# Fitting an antibody to a gammaproteobacterial carrier domain

How can an antibody grip a surface where greasy side chains lie among acids? The target, a carrier domain-containing protein from Gammaproteobacteria, offers a mostly helical site with exposed isoleucine, leucine and proline bordered by glutamates, aspartates and histidines. A binder has to cover the nonpolar part without stripping water from charges it cannot pair. The structures and binding effects described here all come from computation, and none has been measured.

Target sequence: MSDKMTQVRITDFILDRLSAQTHQPKENIDIQLPLANYGVDSIHALSLCAELEEWLNIEIEPTIAWDYPTIAQMAEFLESEVTAASR

Starting antibody Fv: VH: QVQLRESGPGLVKPSQTLSLTCTVSGDSVTGRFVFWNWIRQRPGRGLEWIGYILLRGITTYNPSLRSRIAISLETAKNQLSLRLSSVSAADTAIYYCARLELVFQGGTVYVKIAFWGQGTLVTVSS VL: DIQMTQSPSSLSASVGDRVTITCRASHNVDNYLNWYQQKPGKAPKLLIYAASRLASGVPSRFSGSGSRTDFTLTISSLQPEDFAAYYCQQLESDPFTFGQGTRLEIK

Predicted complex (target, then binder):
């Protein structure tokens, strides 16, 4: 159905979690920059993947944060995975 | 039950490379949300985190040792390894491997290091 | 690097005493703080994770408290088997640094 709305919701979820993890306001987080720019380490990256897996109710490879290192890239990939799983 | 066991030479000469293996049973070294750590304890210095490796060979090393460390997975043998190059007497320590697990529960992620190997002493001496 | 400072570095106490050990982080580590017990010749044993959560099989006389930068490990009634070294470790960011340790001796 609405691919763009799902991607927006995933982006916002990731922003909420990064804001909490990094202690930065959401508005200070650029979705086009790598997570590493905000000091996100491997534990926090995998923690984010675990939270996304539970929320989206799909199996997520824990290493996607390295394959898709920006919020925008990760959200786009995850939207495609949600769409594939709903078939 | 998960068990870890370090193995390797107990004596290494200065300037050589220290090589250790950690054999894992009761779990896969390619497990999801698990980090395989090396930690050492030098005499009188307490515990020092060396680095970790997780699935697909993704590594992170302590900056103080980074230029001399290589950690790798040996998935066919369900093992991880540590190589520390150019050793000196300052590298004499007990070396542990340990399993770090991320556990998601109640909307919160918890970090546990509950499983450690017994440790292996490595002495760097002529 | 986040430095972890434990206090005291050593301590003597009697069986039955209430013992507290503190750990202070140079930066905010939220609740990403573990406590370990290490007996001579043995690997560290996880006591507390997430600052206050008791690890499986650990006696309830052990408890942890604190958040952000200041943390406390408490043994409510010291037993003879509690003679050991105790370490805190932060897991907020790599390198995952340990405190320098506290040796606990039983009088």
């Amino acid at each position: 159905m609405s691919d763009k709305m799902t991607q927006v919701r995933i982006t916002d979820f990731i922003l909420d979690r990064l804001s909490a993890q990094t202690h930065q306001p959401k508005e200070n987080i650029d979705i086009q920059l790598p997570l590493a720019n905000y000091g996100v380490d491997s534990i926090h990256a995998l923690s984010l993947c675990a939270e996304l897996e539970e929320w989206l109710n799909i199996e997520i490879e824990p290493t996607i944060a390295w394959d898709y290192p920006t919020i925008a890239q990760m959200a786009e990939f995850l939207e495609s995975e949600v769409t594939a799983a709903s078939r | 039950q998960v068990q870890l066991r370090e193995s390797g030479p107990g004596l290494v000469k200065p300037s050589q490379t220290l090589s250790l293996t950690c054999t894992v049973s009761g779990d896969s070294v390619t497990g999801r949300f698990v980090f395989w750590n090396w930690i050492r304890q030098r005499p009188g210095r307490g515990l020092e985190w060396i680095g970790y490796i997780l699935l697909r060979g993704i590594t992170t090393y302590n900056p103080s040792l980074r230029s001399r460390i290589a950690i790798s997975l040996e998935t066919a043998k369900n093992q991880l390894s540590l190589r520390l190059s150019s050793v000196s007497a300052a590298d004499t320590a007990i070396y542990y491997c340990a399993r770090l697990e991320l556990v998601f529960q109640g909307g919160t992620v918890y970090v546990k290091i509950a499983f450690w190997g017994q440790g292996t002493l490595v002495t760097v001496s002529s | 690097d986040i430095q972890m400072t434990q206090s005291p570095s050593s301590l003597s106490a009697s069986v039955g005493d209430r013992v507290t050990i503190t750990c202070r982080a140079s930066h905010n580590v939220d609740n990403y703080l573990n406590w370990y017990q290490q007996k001579p010749g043995k690997a560290p044993k996880l006591l507390i994770y997430a600052a206050s959560r008791l690890a499986s099989g650990v006696p309830s006389r052990f408890s942890g408290s604190g958040s952000r930068t200041d943390f406390t490990l408490t043994i409510s009634s010291l037993q003879p088997e509690d003679f050991a070294a105790y370490y805190c470790q932060q897991l907020e960011s790599d390198p995952f640094t340990f405190g320098q340790g506290t040796r606990l001796e039983i009088k």

Binder residues carry H: for the heavy chain or L: for the light chain, and are numbered sequentially along each chain rather than by an antibody scheme. Residues without a prefix, such as H23, belong to the target. Each candidate is made from the best design so far and compared with it.

## H:F35Y

Q: What does adding a hydroxyl to this CDR-H1 phenylalanine do?

A: The predicted loss is large, and the starting design stays. H:F35 rests against S42, I43 and L46, whereas the tyrosine version yields no reliable bound structure. A hydroxyl may be hard to fit, or to hydrogen-bond, in this largely nonpolar spot.

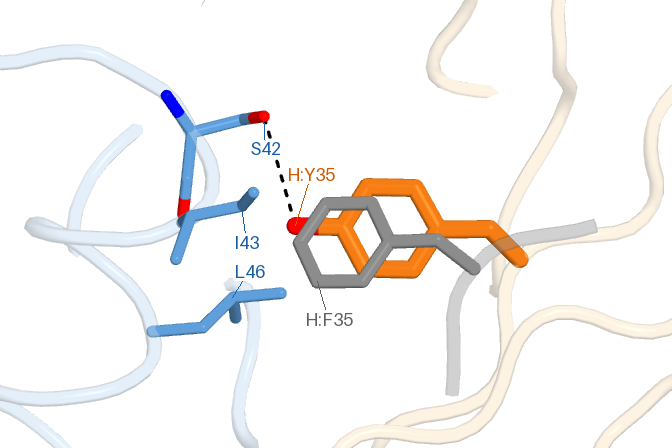
H:F35Y near S42, I43 and L46, with the old side chain gray, the new one orange and target residues blue. Throughout, dashed lines are the polar contacts of just the one model drawn; a bond that most other predictions lack is treated as absent in the text.

## H:F33Q

Q: How does glutamine fare in place of another CDR-H1 ring?

A: It is strongly disfavored by the calculation and is dropped. H:F33 covers C49, A50 and P62. With glutamine the antibody cannot be placed with confidence, so there are no new contacts to inspect. Presumably the smaller, neutral amide gives up nonpolar packing and offers little in return.

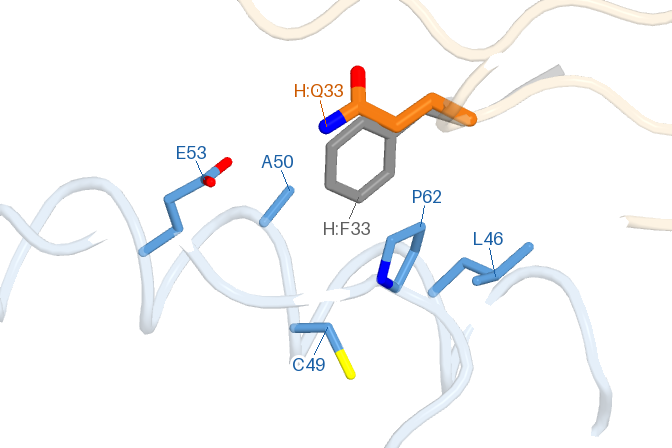
H:F33Q with target residues L46, C49, A50, E53 and P62.

## L:E92Y

Q: What follows when a CDR-L3 glutamate becomes tyrosine?

A: Predicted binding is improved, making this the best design so far. L:E92 hydrogen-bonds to H44 through both side chain and backbone. Tyrosine keeps the backbone bond, lies against H23 and H44, and hydrogen-bonds to H23 and the backbone of Q21. L:N28 also settles against H23, while H:V111 leaves I43. The gain could come from the new contacts or from shedding a negative charge near an acidic target.

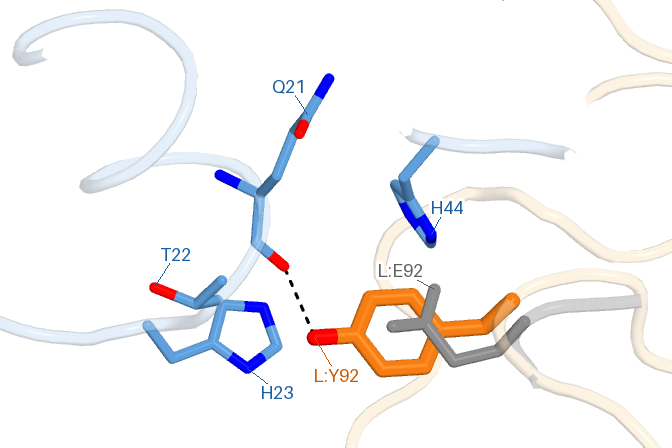
L:E92Y with target residues Q21, T22, H23 and H44.

## H:F104R/L:D94E

Q: What comes of an arginine in CDR-H3 together with a longer acid in CDR-L3?

A: The pair gives a predicted loss and is not kept. H:F104 lies along E51 and E54, while arginine shifts to A50 and forms a salt bridge with E53. L:E94 touches D41 and remains close to its like charge, but lacks the aspartate's backbone hydrogen bond to it. The new salt bridge may not repay the lost ring packing, though either mutation could be responsible.

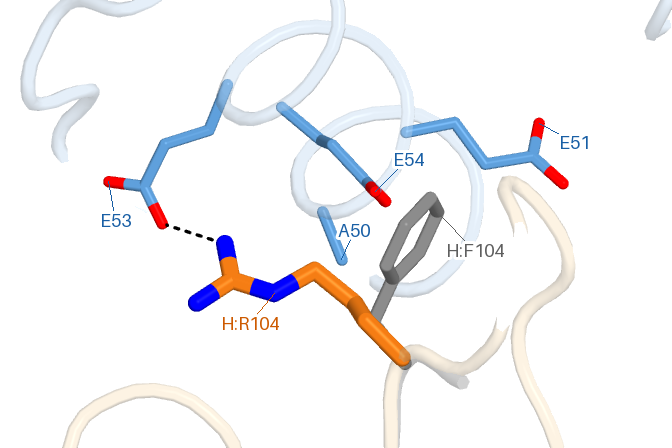
H:F104R with target residues A50, E51, E53 and E54.

## H:Y52H/H:A114D

Q: How does the calculation treat a smaller ring in CDR-H2 combined with an aspartate in CDR-H3?

A: It favors them, and both are carried forward. H:H52 retains the tyrosine's hydrogen bond to S42 without pressing against that residue. Position H:114 has no lasting target contact in either form. Nearby, H:L54 gains W66, H:L55 gains P62, and H:L102 trades I43 for S47. The loops may be seated better, but the contacts do not show which mutation helps.

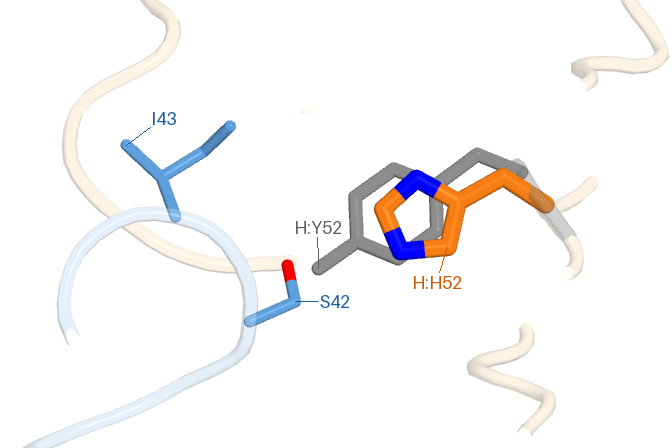
H:Y52H with target residues S42 and I43.

## H:F33R

Q: What happens with a positive charge at H:33?

A: Predicted binding is essentially unchanged, so phenylalanine stays. Here the ring touches L46, C49, A50 and E53. Arginine keeps the contact with A50 and forms salt bridges with E53 and E54. Charge pairing seems to compensate for lost packing, an option the neutral glutamine lacks.

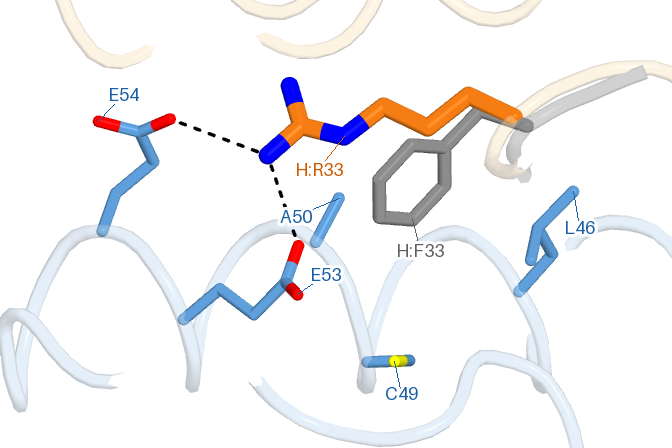
H:F33R with target residues L46, C49, A50, E53 and E54.

## L:D94E/L:F96L

Q: What is the effect of the longer acid at L:94 when paired with leucine at L:96?

A: The result is a predicted gain, and both mutations join the best design so far. L:E94 preserves the aspartate's backbone hydrogen bond to D41 and its hydrogen bond to S42, but loses the bond to the S42 backbone and still sits near the charge of D41. Leucine covers I43, as phenylalanine does. Elsewhere, H:L55 leaves P62, H:L100 leaves I43 and H:F104 leaves A50.

These contacts do not explain the gain. Since L:D94E also appears in a disfavored pair, its value may depend on its surroundings, or the benefit may come from leucine.

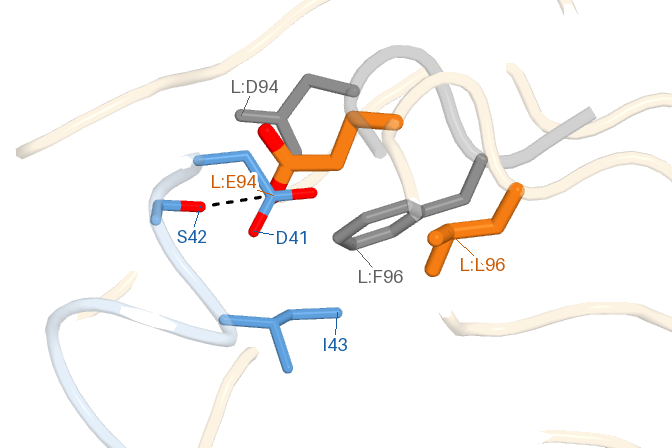
L:D94E/L:F96L with target residues D41, S42 and I43.

## H:R32D/L:S93N

Q: What results from reversing a CDR-H1 charge while changing a CDR-L3 serine to asparagine?

A: Predicted binding is reduced, and neither mutation is retained. H:R32 forms salt bridges with E53 and E59, hydrogen-bonds to the I60 backbone, and rests on E59 and P62. Aspartate keeps only the P62 contact and brings negative charge toward the glutamates. L:93 merely grazes the target in either form, so losing arginine is the likelier cause.

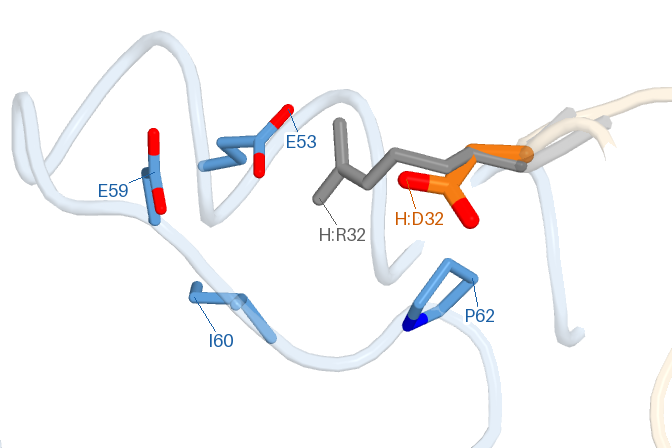
H:R32D with target residues E53, E59, I60 and P62.

## L:E94Y

Q: L:94 has held only acids so far, so how does tyrosine compare?

A: Predicted binding falls sharply, and glutamate remains. Tyrosine lies against D41, S42 and I43 and removes the like-charge pairing, but the hydrogen bonds to D41 and S42 disappear. Both acids can make those bonds, which suggests that this polar anchoring matters more than the repulsion. The bulky ring may also displace the loop.

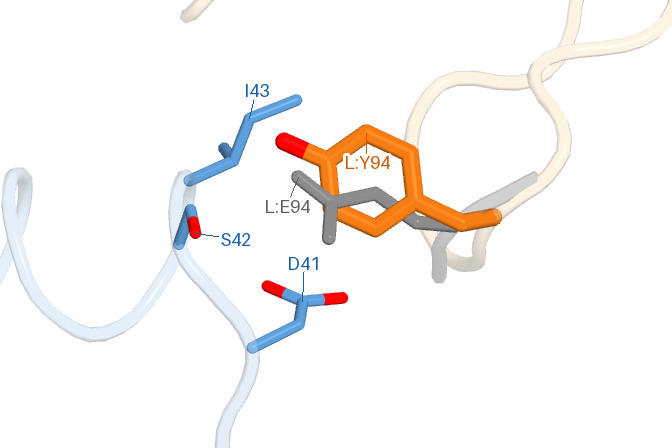
L:E94Y with target residues D41, S42 and I43.

## H:F104A/L:D30E

Q: What happens when the H:104 ring is cut back to alanine and a CDR-L1 acid is lengthened?

A: The calculation disfavors the combination, which is set aside. Alanine touches A50 and E54 but gives up E51. L:D30 touches and hydrogen-bonds to H23, whereas glutamate finds no stable partner, and L:N28 and L:Y92 also stop resting on H23. New hydrogen bonds from H:T60 to S42 and from the H:Q105 backbone to E54, plus H:L100 returning to I43, apparently fall short of compensating. Either mutated site could account for the loss.

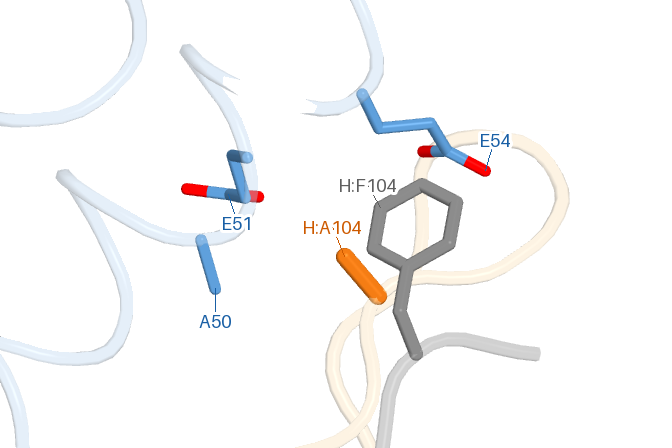
H:F104A with target residues A50, E51 and E54.

## L:Y92G

Q: What does removing the L:92 side chain altogether do?

A: Predicted binding is about the same, and tyrosine is kept. Glycine only brushes D41 and H44, and L:N28 and L:D30 no longer lie against H23. Meanwhile, L:E94 moves against S42 and hydrogen-bonds to the backbones of S42 and I43, perhaps making up the difference. The ring thus looks dispensable here, and its earlier gain may owe much to removing glutamate.

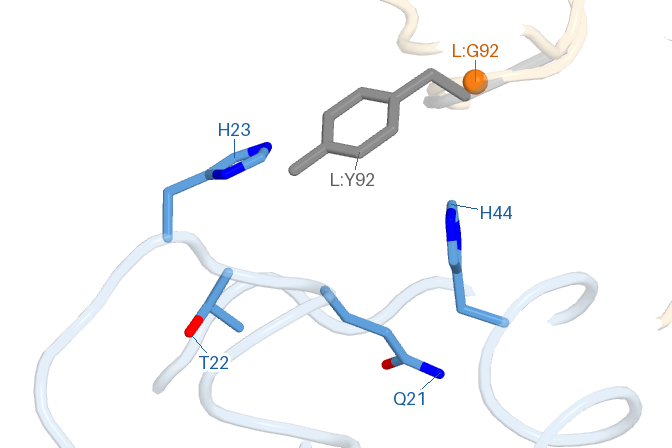
L:Y92G with target residues Q21, T22, H23 and H44.

## H:R32M/H:R56Y

Q: How does the design respond when arginines in CDR-H1 and CDR-H2 both become neutral?

A: There is a predicted loss, so both arginines stay. Methionine at H:32, like aspartate, holds only P62. Tyrosine at H:56 still touches T63 and hydrogen-bonds to E61, but loses the arginine's hydrogen bond to T63 and salt bridge with D67. H:L55 and H:I58 also leave T63, while L:Y32 gains H44. Lost charge pairing is a plausible cause, although the cost cannot be divided between the mutations.

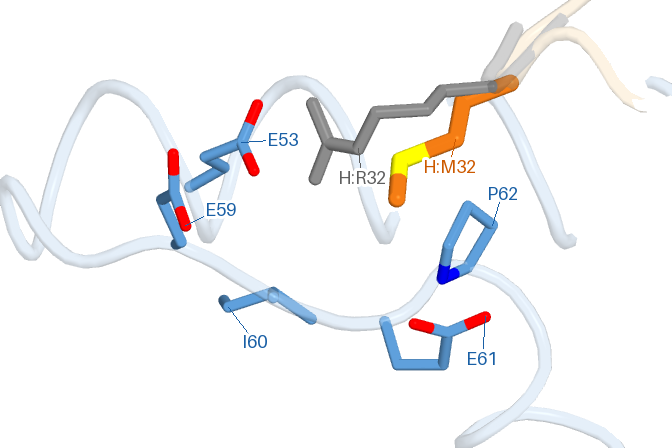
H:R32M with target residues E53, E59, I60, E61 and P62.

## H:F33Y/H:L102W

Q: What do larger side chains at H:33 and at H:102 in CDR-H3 bring?

A: Predicted binding is greatly reduced, and the candidate is discarded. Tyrosine keeps the phenylalanine's contacts and adds hydrogen bonds to the backbones of C49 and I60, and H:L55 regains P62. Tryptophan touches L46 but loses the leucine's contact with S47. So small a change in contacts hardly explains the drop. Crowding by tryptophan and the cost of burying a hydroxyl are both possible.

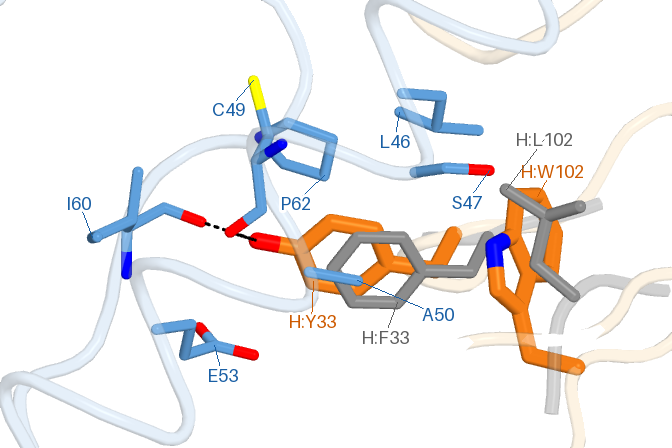
H:F33Y/H:L102W with target residues L46, S47, C49, A50, E53, I60 and P62.

## L:L91Y/L:Y92S

Q: What if the CDR-L3 tyrosine moves one position earlier, leaving serine behind?

A: The calculation finds little difference, and the best design so far stands. L:L91 only skims I43, while L:Y91 and L:S92 each hydrogen-bond to H44 through their backbones. The L:92 contacts with Q21 and H23 vanish, as does packing on H23 by L:N28 and L:D30. In exchange, H:T60 bonds to S42, H:V111 reaches I43 and L:Y32 meets H44. As with glycine, other contacts seem able to substitute for the L:92 ring.

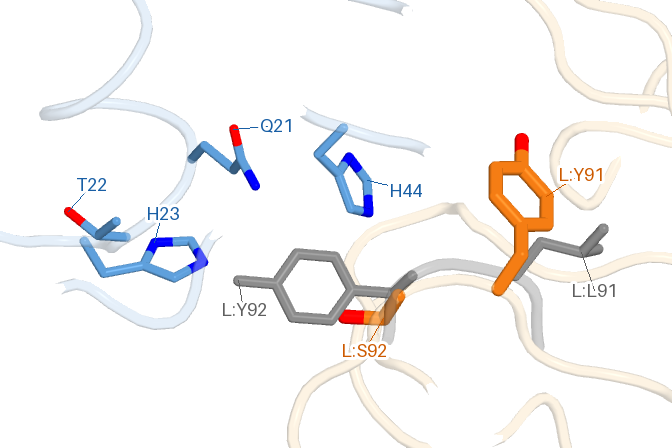
L:L91Y/L:Y92S with target residues Q21, T22, H23 and H44.

## H:F104Y/L:Y32T

Q: What is the outcome of adding a hydroxyl at H:104 while shrinking a CDR-L1 tyrosine?

A: Predicted binding holds level, and the pair is not adopted. H:Y104 lies along E51 and E54 just as phenylalanine does, and these polar neighbors probably tolerate a hydroxyl. L:Y32 has only a marginal contact with H44, so threonine, with no persistent contact, appears to give up little.

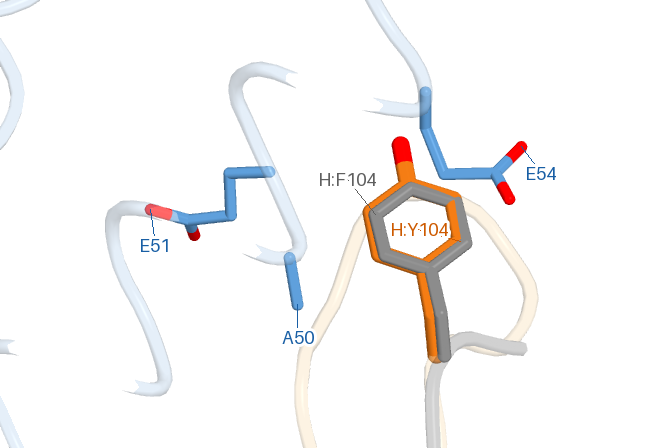
H:F104Y with target residues A50, E51 and E54.

## The overall best design

The best design carries H:Y52H/H:A114D/L:E92Y/L:D94E/L:F96L. Its predicted binding is greatly improved over the start, and its interface is modelled with confidence.

Final sequence: VH: QVQLRESGPGLVKPSQTLSLTCTVSGDSVTGRFVFWNWIRQRPGRGLEWIGHILLRGITTYNPSLRSRIAISLETAKNQLSLRLSSVSAADTAIYYCARLELVFQGGTVYVKIDFWGQGTLVTVSS VL: DIQMTQSPSSLSASVGDRVTITCRASHNVDNYLNWYQQKPGKAPKLLIYAASRLASGVPSRFSGSGSRTDFTLTISSLQPEDFAAYYCQQLYSEPLTFGQGTRLEIK

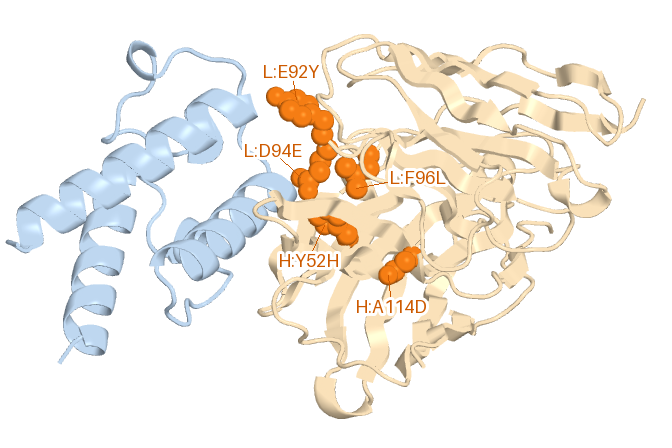
The whole final complex, with the target pale blue, the binder pale orange and side chains that differ from the start as orange spheres.

## What this target wants from a binder

The predictions favor nonpolar cover over I43, L46, C49, A50 and P62, supplied by H:F33, H:F35, H:L102 and L:L96. Tyrosine at H:35 and glutamine at H:33 are strongly disfavored, as is the combined enlargement H:F33Y/H:L102W. Arginine is tolerated at H:33, where it can reach glutamates.

At the acidic rim, the calculation favors keeping H:R32 against E53 and E59, H:R56 against T63 and D67, and an aromatic ring at H:104 along E51 and E54. This evidence comes from paired mutations, and it does not support adding positive charge wherever an acid is near.

On the light chain, the predictions favor an acid at L:94 that hydrogen-bonds around D41 and S42, with tyrosine to be avoided there. L:D30 is worth keeping beside H23, though it is changed only in a pair. At L:92, tyrosine is favored over glutamate, but small neutral residues can do about as well. Extra hydrogen bonds or salt bridges alone do not ensure a predicted gain, so weigh each against the contacts it displaces.